A tryptophan on a helix marked the site, which also took in a few strands and several loops. The target was a DUF1285 domain-containing protein from Myxococcota, or possibly one domain of it, and the binder was a helical miniprotein of 63 residues.

Target sequence: MLPVEDPRLPPGFSRETTIRRDAQGRWFHEGAPVENPAVARAFDAWVARAEDGRYILENDINWAYVEIEGAPVFVVGVDIDVAGVTLHLSDGRQEPLAPATLRQDEDGRLYCDVRGGQLWAAFSRKATLQLEPLVQEDEAGIYLELGVARVRPPVQDDVSSRPAPSPAGSPPPPR

Starting binder: SRREIARIVLEYAKRYRSMLVAELNAYMTAAEKGVDPEETKEVLREMFREGPSEEGVERVARR

Modelled complex:
Amino acid sequence: MLPVEDPRLPPGFSRETTIRRDAQGRWFHEGAPVENPAVARAFDAWVARAEDGRYILENDINWAYVEIEGAPVFVVGVDIDVAGVTLHLSDGRQEPLAPATLRQDEDGRLYCDVRGGQLWAAFSRKATLQLEPLVQEDEAGIYLELGVARVRPPVQDDVSSRPAPSPAGSPPPPR
Amino acid sequence: SRREIARIVLEYAKRYRSMLVAELNAYMTAAEKGVDPEETKEVLREMFREGPSEEGVERVARR
């Protein structure tokens, strides 16, 4: 969601920055790496998406636009229990996995939606391996057993968006 | 010190005309001086309450 116009931004100040994060999750400012781990953790916690679809860093006192290559969030670990899979995220938050949003790229890396679809996340190798106990096989192939559901993450070129619903004879348009 | 961090915030806010860039530089500078990022955040919150200013630096320094 885009912040509402902020009348407290002083004249001549800008919401644009040279802050960026690469696909490996490393932060840069004016082309130089942000090497302090506490600062990098703070930036990871502040990632959000403005209403215009651009990524921002936002906290309780400030926000500004940044550039993010690839996924804005990483799944750094998971916990599996009878209630389902709980994601541990790079922004310091935890939330339940939404199984319908799972998808993979051609290399088999997993992705999902987080924050109700406002952001999306890439699974780390550690988090992917932690799902291994849920891997099962039936006559249709390999799936993840998530509660009562059998989930087969579709392979997608655009992993930033959740999978389209399967067309069963093309559903009619909403009325 | 708190005063020193607050002065850095004011200088960067004026130079870059970006409150987030000022905040970023305050965190980076504070970390070089061994200051806890949470203390830096408290200084920033106070400095930005009424906008970056010399009066703000003096308020922060009194705490």

All structures and outcomes came from computed predictions and their scoring, and none was tested experimentally. Each round mutated the parent, meaning the best design up to that point.

Round 1 changed the binder's glutamate 23 to glutamine in helix 2 and glycine 56 to threonine in helix 4. The starting design had no reliable placement on the target, so neither old residue had assignable contacts. By the score, the variant was about level with the parent. Its placement was just as uncertain, and it was not kept.

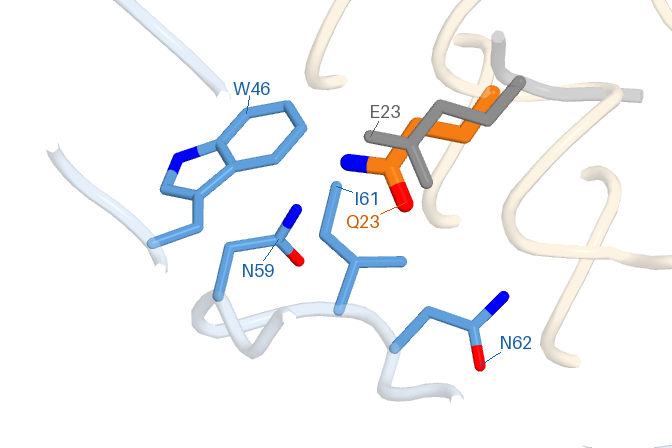
Glutamate 23 (gray) to glutamine (orange), with target residues Trp46, Asn59, Ile61 and Asn62 in blue. Throughout, dashed lines are the polar contacts of just the one model drawn; a bond that most other predictions lack is treated as absent in the text.

Round 2 took glutamate 23 to leucine, exchanging a charge with no known partner for a hydrophobic side chain. The result was inferior by the score. The binder still had no settled position, so contacts could not explain the drop.

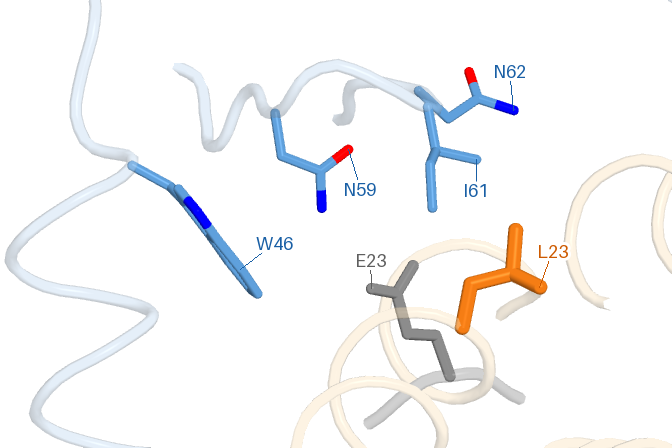
Glutamate 23 to leucine, shown with the target's Trp46, Asn59, Ile61 and Asn62.

Round 3 tried a small polar residue at the same place, glutamate 23 to serine. The score was essentially unchanged. No dependable interface emerged, and the starting design remained the parent.

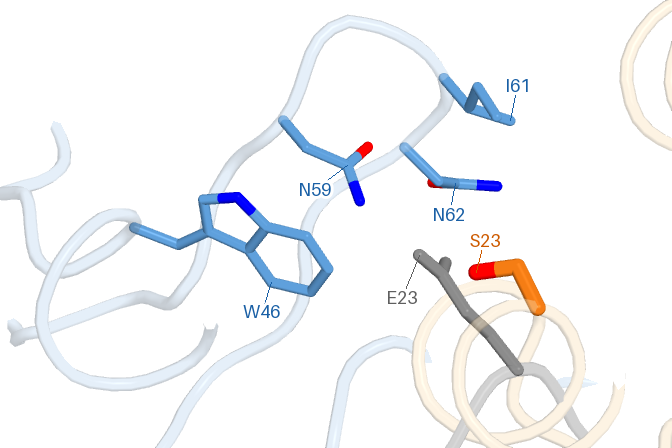
Glutamate 23 to serine, with target residues Trp46, Asn59, Ile61 and Asn62.

Round 4 moved to helix 3, also without assigned contacts, changing lysine 41 to arginine and phenylalanine 48 to arginine. The pair scored as inferior. Docking stayed uncertain, and the effects of the two mutations could not be separated.

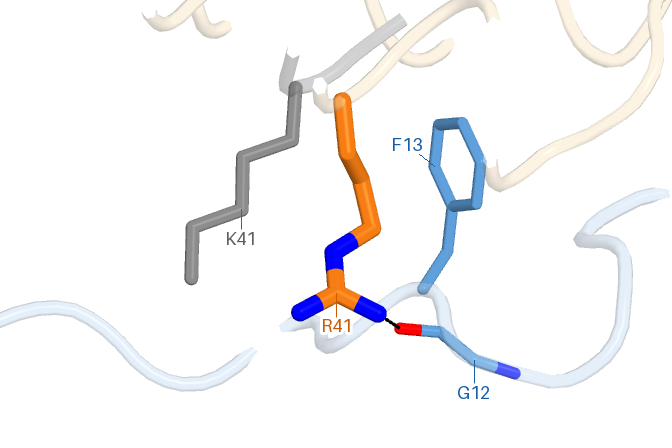
Lysine 41 to arginine, with the old binder laid onto the new pose and the target's Gly12 and Phe13 drawn.

Round 5 mutated arginine 17 to tyrosine in the loop before helix 2, where the arginine had no established partner. This design was inferior by the score. The aromatic ring brought no trustworthy pose from which to read a cause.

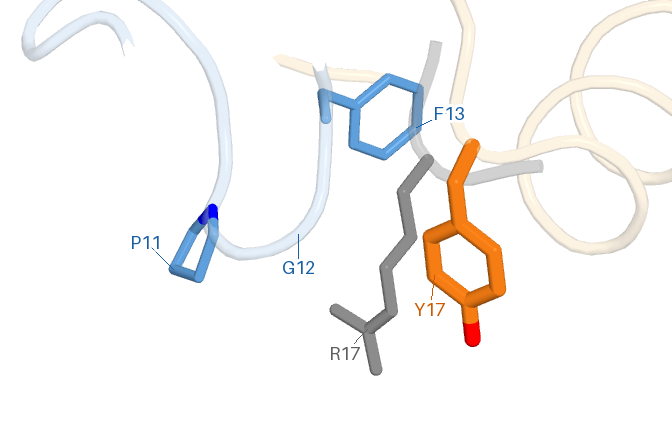
Arginine 17 to tyrosine, with target residues Pro11, Gly12 and Phe13.

Round 6 changed the same arginine 17 to methionine, keeping a flexible chain but removing its charge. The score placed it as inferior to the parent. Again the complex was too uncertain to interpret, and Arg17 stayed.

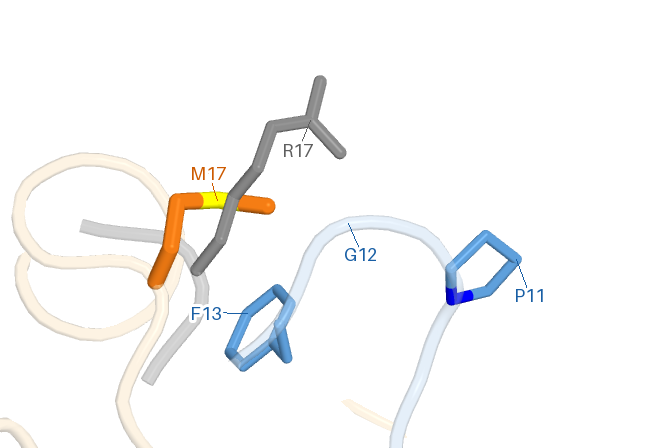
Arginine 17 to methionine, shown with the target's Pro11, Gly12 and Phe13.

Round 7 changed leucine 20 to phenylalanine in helix 2, where the leucine's contacts were likewise unknown. The variant was superior by the score and became the parent. The binder now took a definite position, with Phe20 against the target's Ile19, Trp46, Leu57, Asn62, Trp63 and Ala64. A broad, flat ring probably filled this largely hydrophobic pocket better than leucine could, giving the helix an anchor.

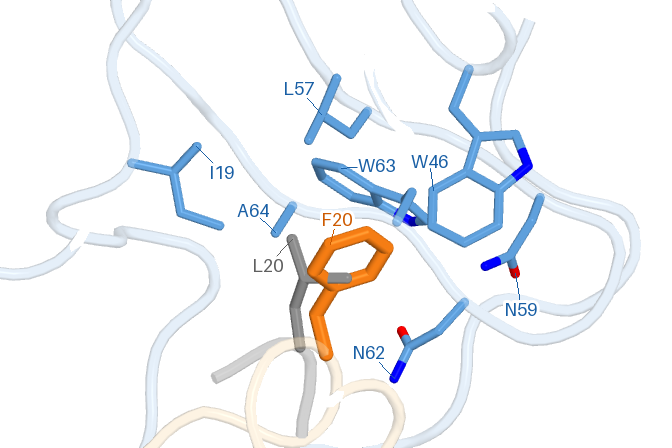
Leucine 20 to phenylalanine, with target residues Ile19, Trp46, Leu57, Asn59, Asn62, Trp63 and Ala64.

Round 8 combined arginine 17 to phenylalanine with glutamate 23 to aspartate. In the new parent, Arg17 shared a main-chain hydrogen bond with the target's Ser14, while Glu23 hydrogen-bonded to the target's Asn59 and lay against its Ile61. The combination proved inferior by the score, and the defined pose was lost. Aspartate may have been too short to reach a partner, or phenylalanine may have disturbed the loop, but neither was tested alone.

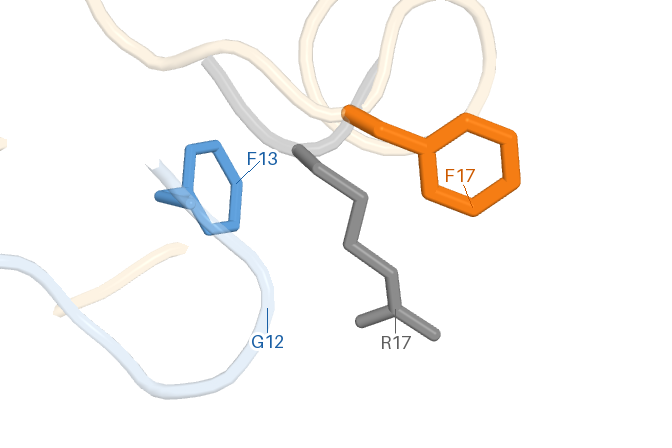
Arginine 17 to phenylalanine, with the target's Gly12 and Phe13.

Round 9 changed phenylalanine 48 to arginine by itself. The helix 3 ring had only grazed the target's Arg15 and Asn62. This design scored as superior and was carried forward. Arg48 donated a hydrogen bond to the backbone of the target's Ile61 and rested against Ile61 and Asn62, suggesting that this loop suited a polar donor better than a ring. The same mutation had been part of the inferior pair in round 4, where it came with Arg41 and without Phe20.

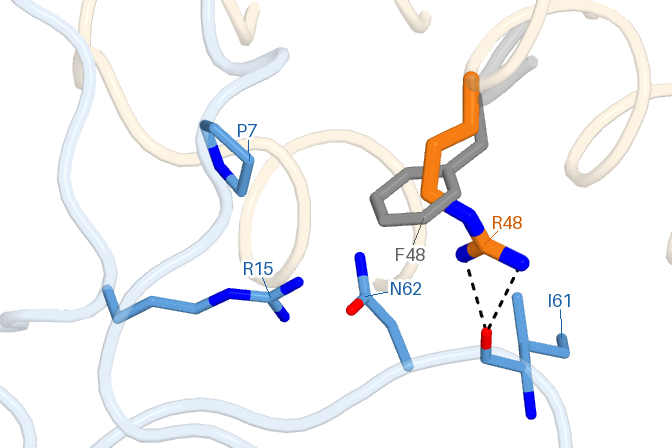
Phenylalanine 48 to arginine, with target residues Pro7, Arg15, Ile61 and Asn62.

Round 10 mutated leucine 24 to arginine in helix 2. The leucine had nestled against the target's Phe43 and Trp46. By the score, the variant was far inferior. The binder could no longer be placed reliably, probably because a long, charged side chain was costly to bury in the space that leucine had filled.

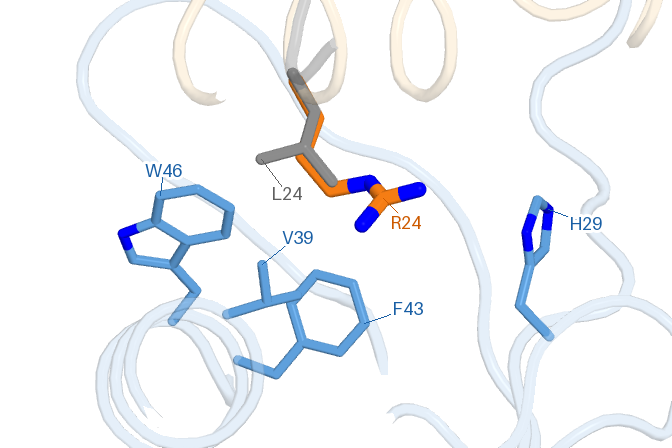
Leucine 24 to arginine, shown with the target's His29, Val39, Phe43 and Trp46.

Round 11 changed serine 18 to glutamate, at a loop position in faint contact with the target's Phe13, Ser14 and Thr17. It came out far inferior by the score. Glu18 only brushed the target's Gly12 and Phe13, and the binder shifted. Its Leu24, Tyr27 and Met28 gained contacts with the target's Ile19, Trp46 and His29, respectively, while its Ala13 left the target's Phe13 and its Tyr16 left His29 and Glu30. The larger, charged residue may have fitted this turn poorly, and the new contacts evidently did not compensate.

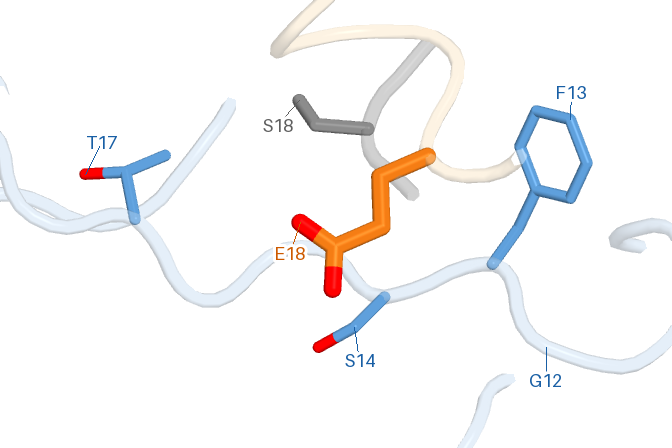
Serine 18 to glutamate, with target residues Gly12, Phe13, Ser14 and Thr17.

Round 12 took arginine 48 to glutamine. The arginine had touched the target's Ile61 and Asn62 and hydrogen-bonded to the Ile61 backbone. Glutamine was superior by the score, giving a new parent. Gln48 kept the hydrogen bond without the packing, and the binder's Arg45 replaced its Leu44 against Ile61. The bond seemed to be what mattered: phenylalanine could not make it, arginine could, and glutamine did so with less bulk and no charge.

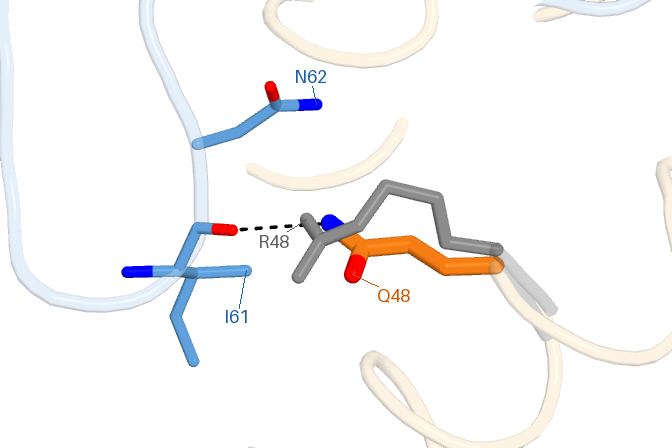
Arginine 48 to glutamine, with the target's Ile61 and Asn62.

Round 13 paired methionine 19 to tyrosine in helix 2 with valine 60 to isoleucine in helix 4. Met19 had leaned on the target's Phe13, whereas Val60 had no consistent target partner. The score rated the pair far inferior, and the docking became uncertain. A rigid ring replacing a pliable interface residue was the likelier cause, though an effect of isoleucine on the binder's fold could not be excluded.

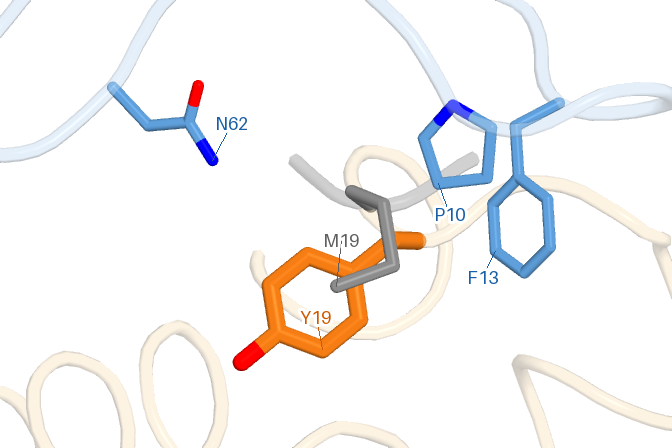
Methionine 19 to tyrosine, with target residues Pro10, Phe13 and Asn62.

Round 14 changed lysine 41 to asparagine in helix 3. The lysine had formed a salt bridge with the target's Asp60 and lain along its Ile61. The variant was inferior by the score. Asn41 still touched Ile61, but the salt bridge was gone, which probably accounted for the drop. The binder's Gln48 also moved its hydrogen bond from the Ile61 backbone to the target's Asn62, and the binder's Leu44 took over from Arg45 against Ile61.

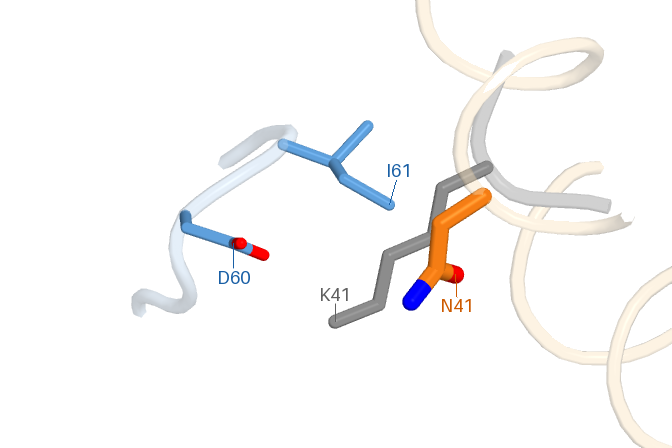
Lysine 41 to asparagine, shown with the target's Asp60 and Ile61.

Round 15 combined glutamine 48 to arginine with proline 52 to leucine, in the loop after helix 3. Gln48 had bonded to the target's Ile61 backbone, and Pro52 had sat against the target's Pro10 and Phe13. Together the mutations scored as far inferior. Arg48 only skimmed Ile61 and Asn62, and Leu52 found no lasting contact. The binder's Tyr16 and Leu24 also parted from the target's His29 and Trp46, respectively. Round 12 suggested that restoring arginine contributed, but the leucine's share was unclear.

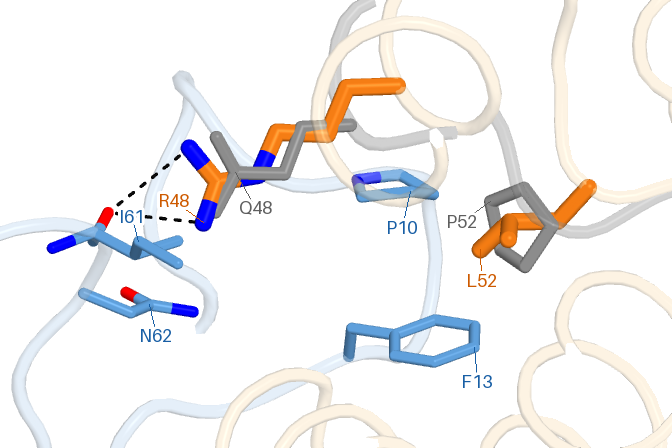
Glutamine 48 to arginine and proline 52 to leucine, with target residues Pro10, Phe13, Ile61 and Asn62.

Round 16 combined valine 35 to tyrosine with proline 52 to leucine. Val35 lay in a loop with no persistent target contact, and Pro52 touched the target's Pro10 and Phe13. This variant was superior by the score, and both mutations were kept. Tyr35 found no regular partner, while Leu52 rested on Phe13. The binder's Met19 gained the target's Leu9, as its Ala13 lost Phe13 and its Tyr16 lost His29 and Glu30. Hydrophobic repacking around Phe13 may have helped, but the contacts did not clearly explain the gain, and neither mutation could be credited alone.

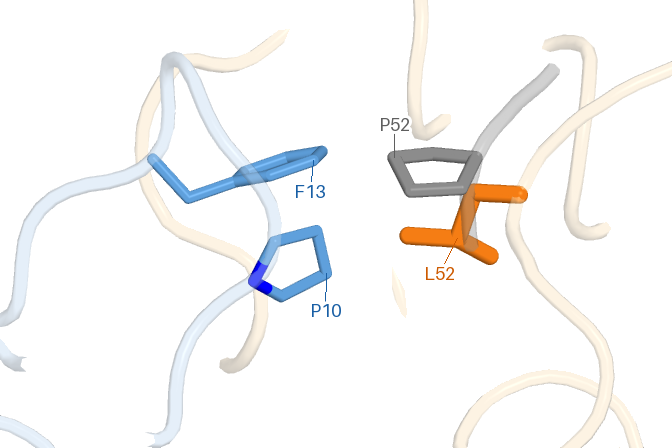
Proline 52 to leucine, with the target's Pro10 and Phe13.

The round 16 design was the best overall, far superior to the start by the score and with a confidently predicted interface. It carried leucine 20 to phenylalanine, valine 35 to tyrosine, phenylalanine 48 to glutamine and proline 52 to leucine.

Final binder: SRREIARIVLEYAKRYRSMFVAELNAYMTAAEKGYDPEETKEVLREMQREGLSEEGVERVARR

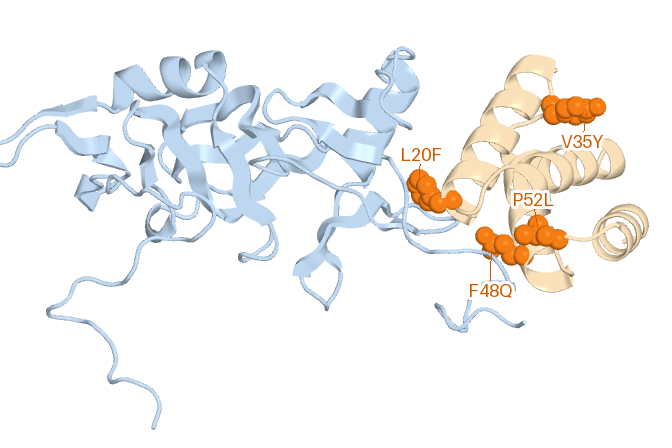
The final complex, with the target pale blue, the binder pale orange and the side chains that differ from the start as orange spheres.

For this target, the predictions favored a hydrophobic face on binder helix 2. Its center was an aromatic ring at position 20, in the pocket lined by the target's Trp46, Leu57 and Trp63. Beside it, Leu24 met the target's Phe43 and Trp46, and Met28 met its Val39. Flexible Met19 covered the target's Leu9, Pro10 and Phe13, sharing the last with the binder's Leu52.

Around that core, the predictions favored polar partners for the target's loops: positive charges at binder positions 41 and 45 for Asp60, a neutral donor at 48 for the Ile61 backbone, and a main-chain bond from 17 to Ser14. The binder's Glu23 ended up hydrogen-bonded to the target's Asn62. The predictions disfavored arginine at binder position 24, glutamate in place of the small serine at 18, and a short neutral residue at 41. Tyrosine at 19 also looked unfavorable, although it was tried only as part of a pair.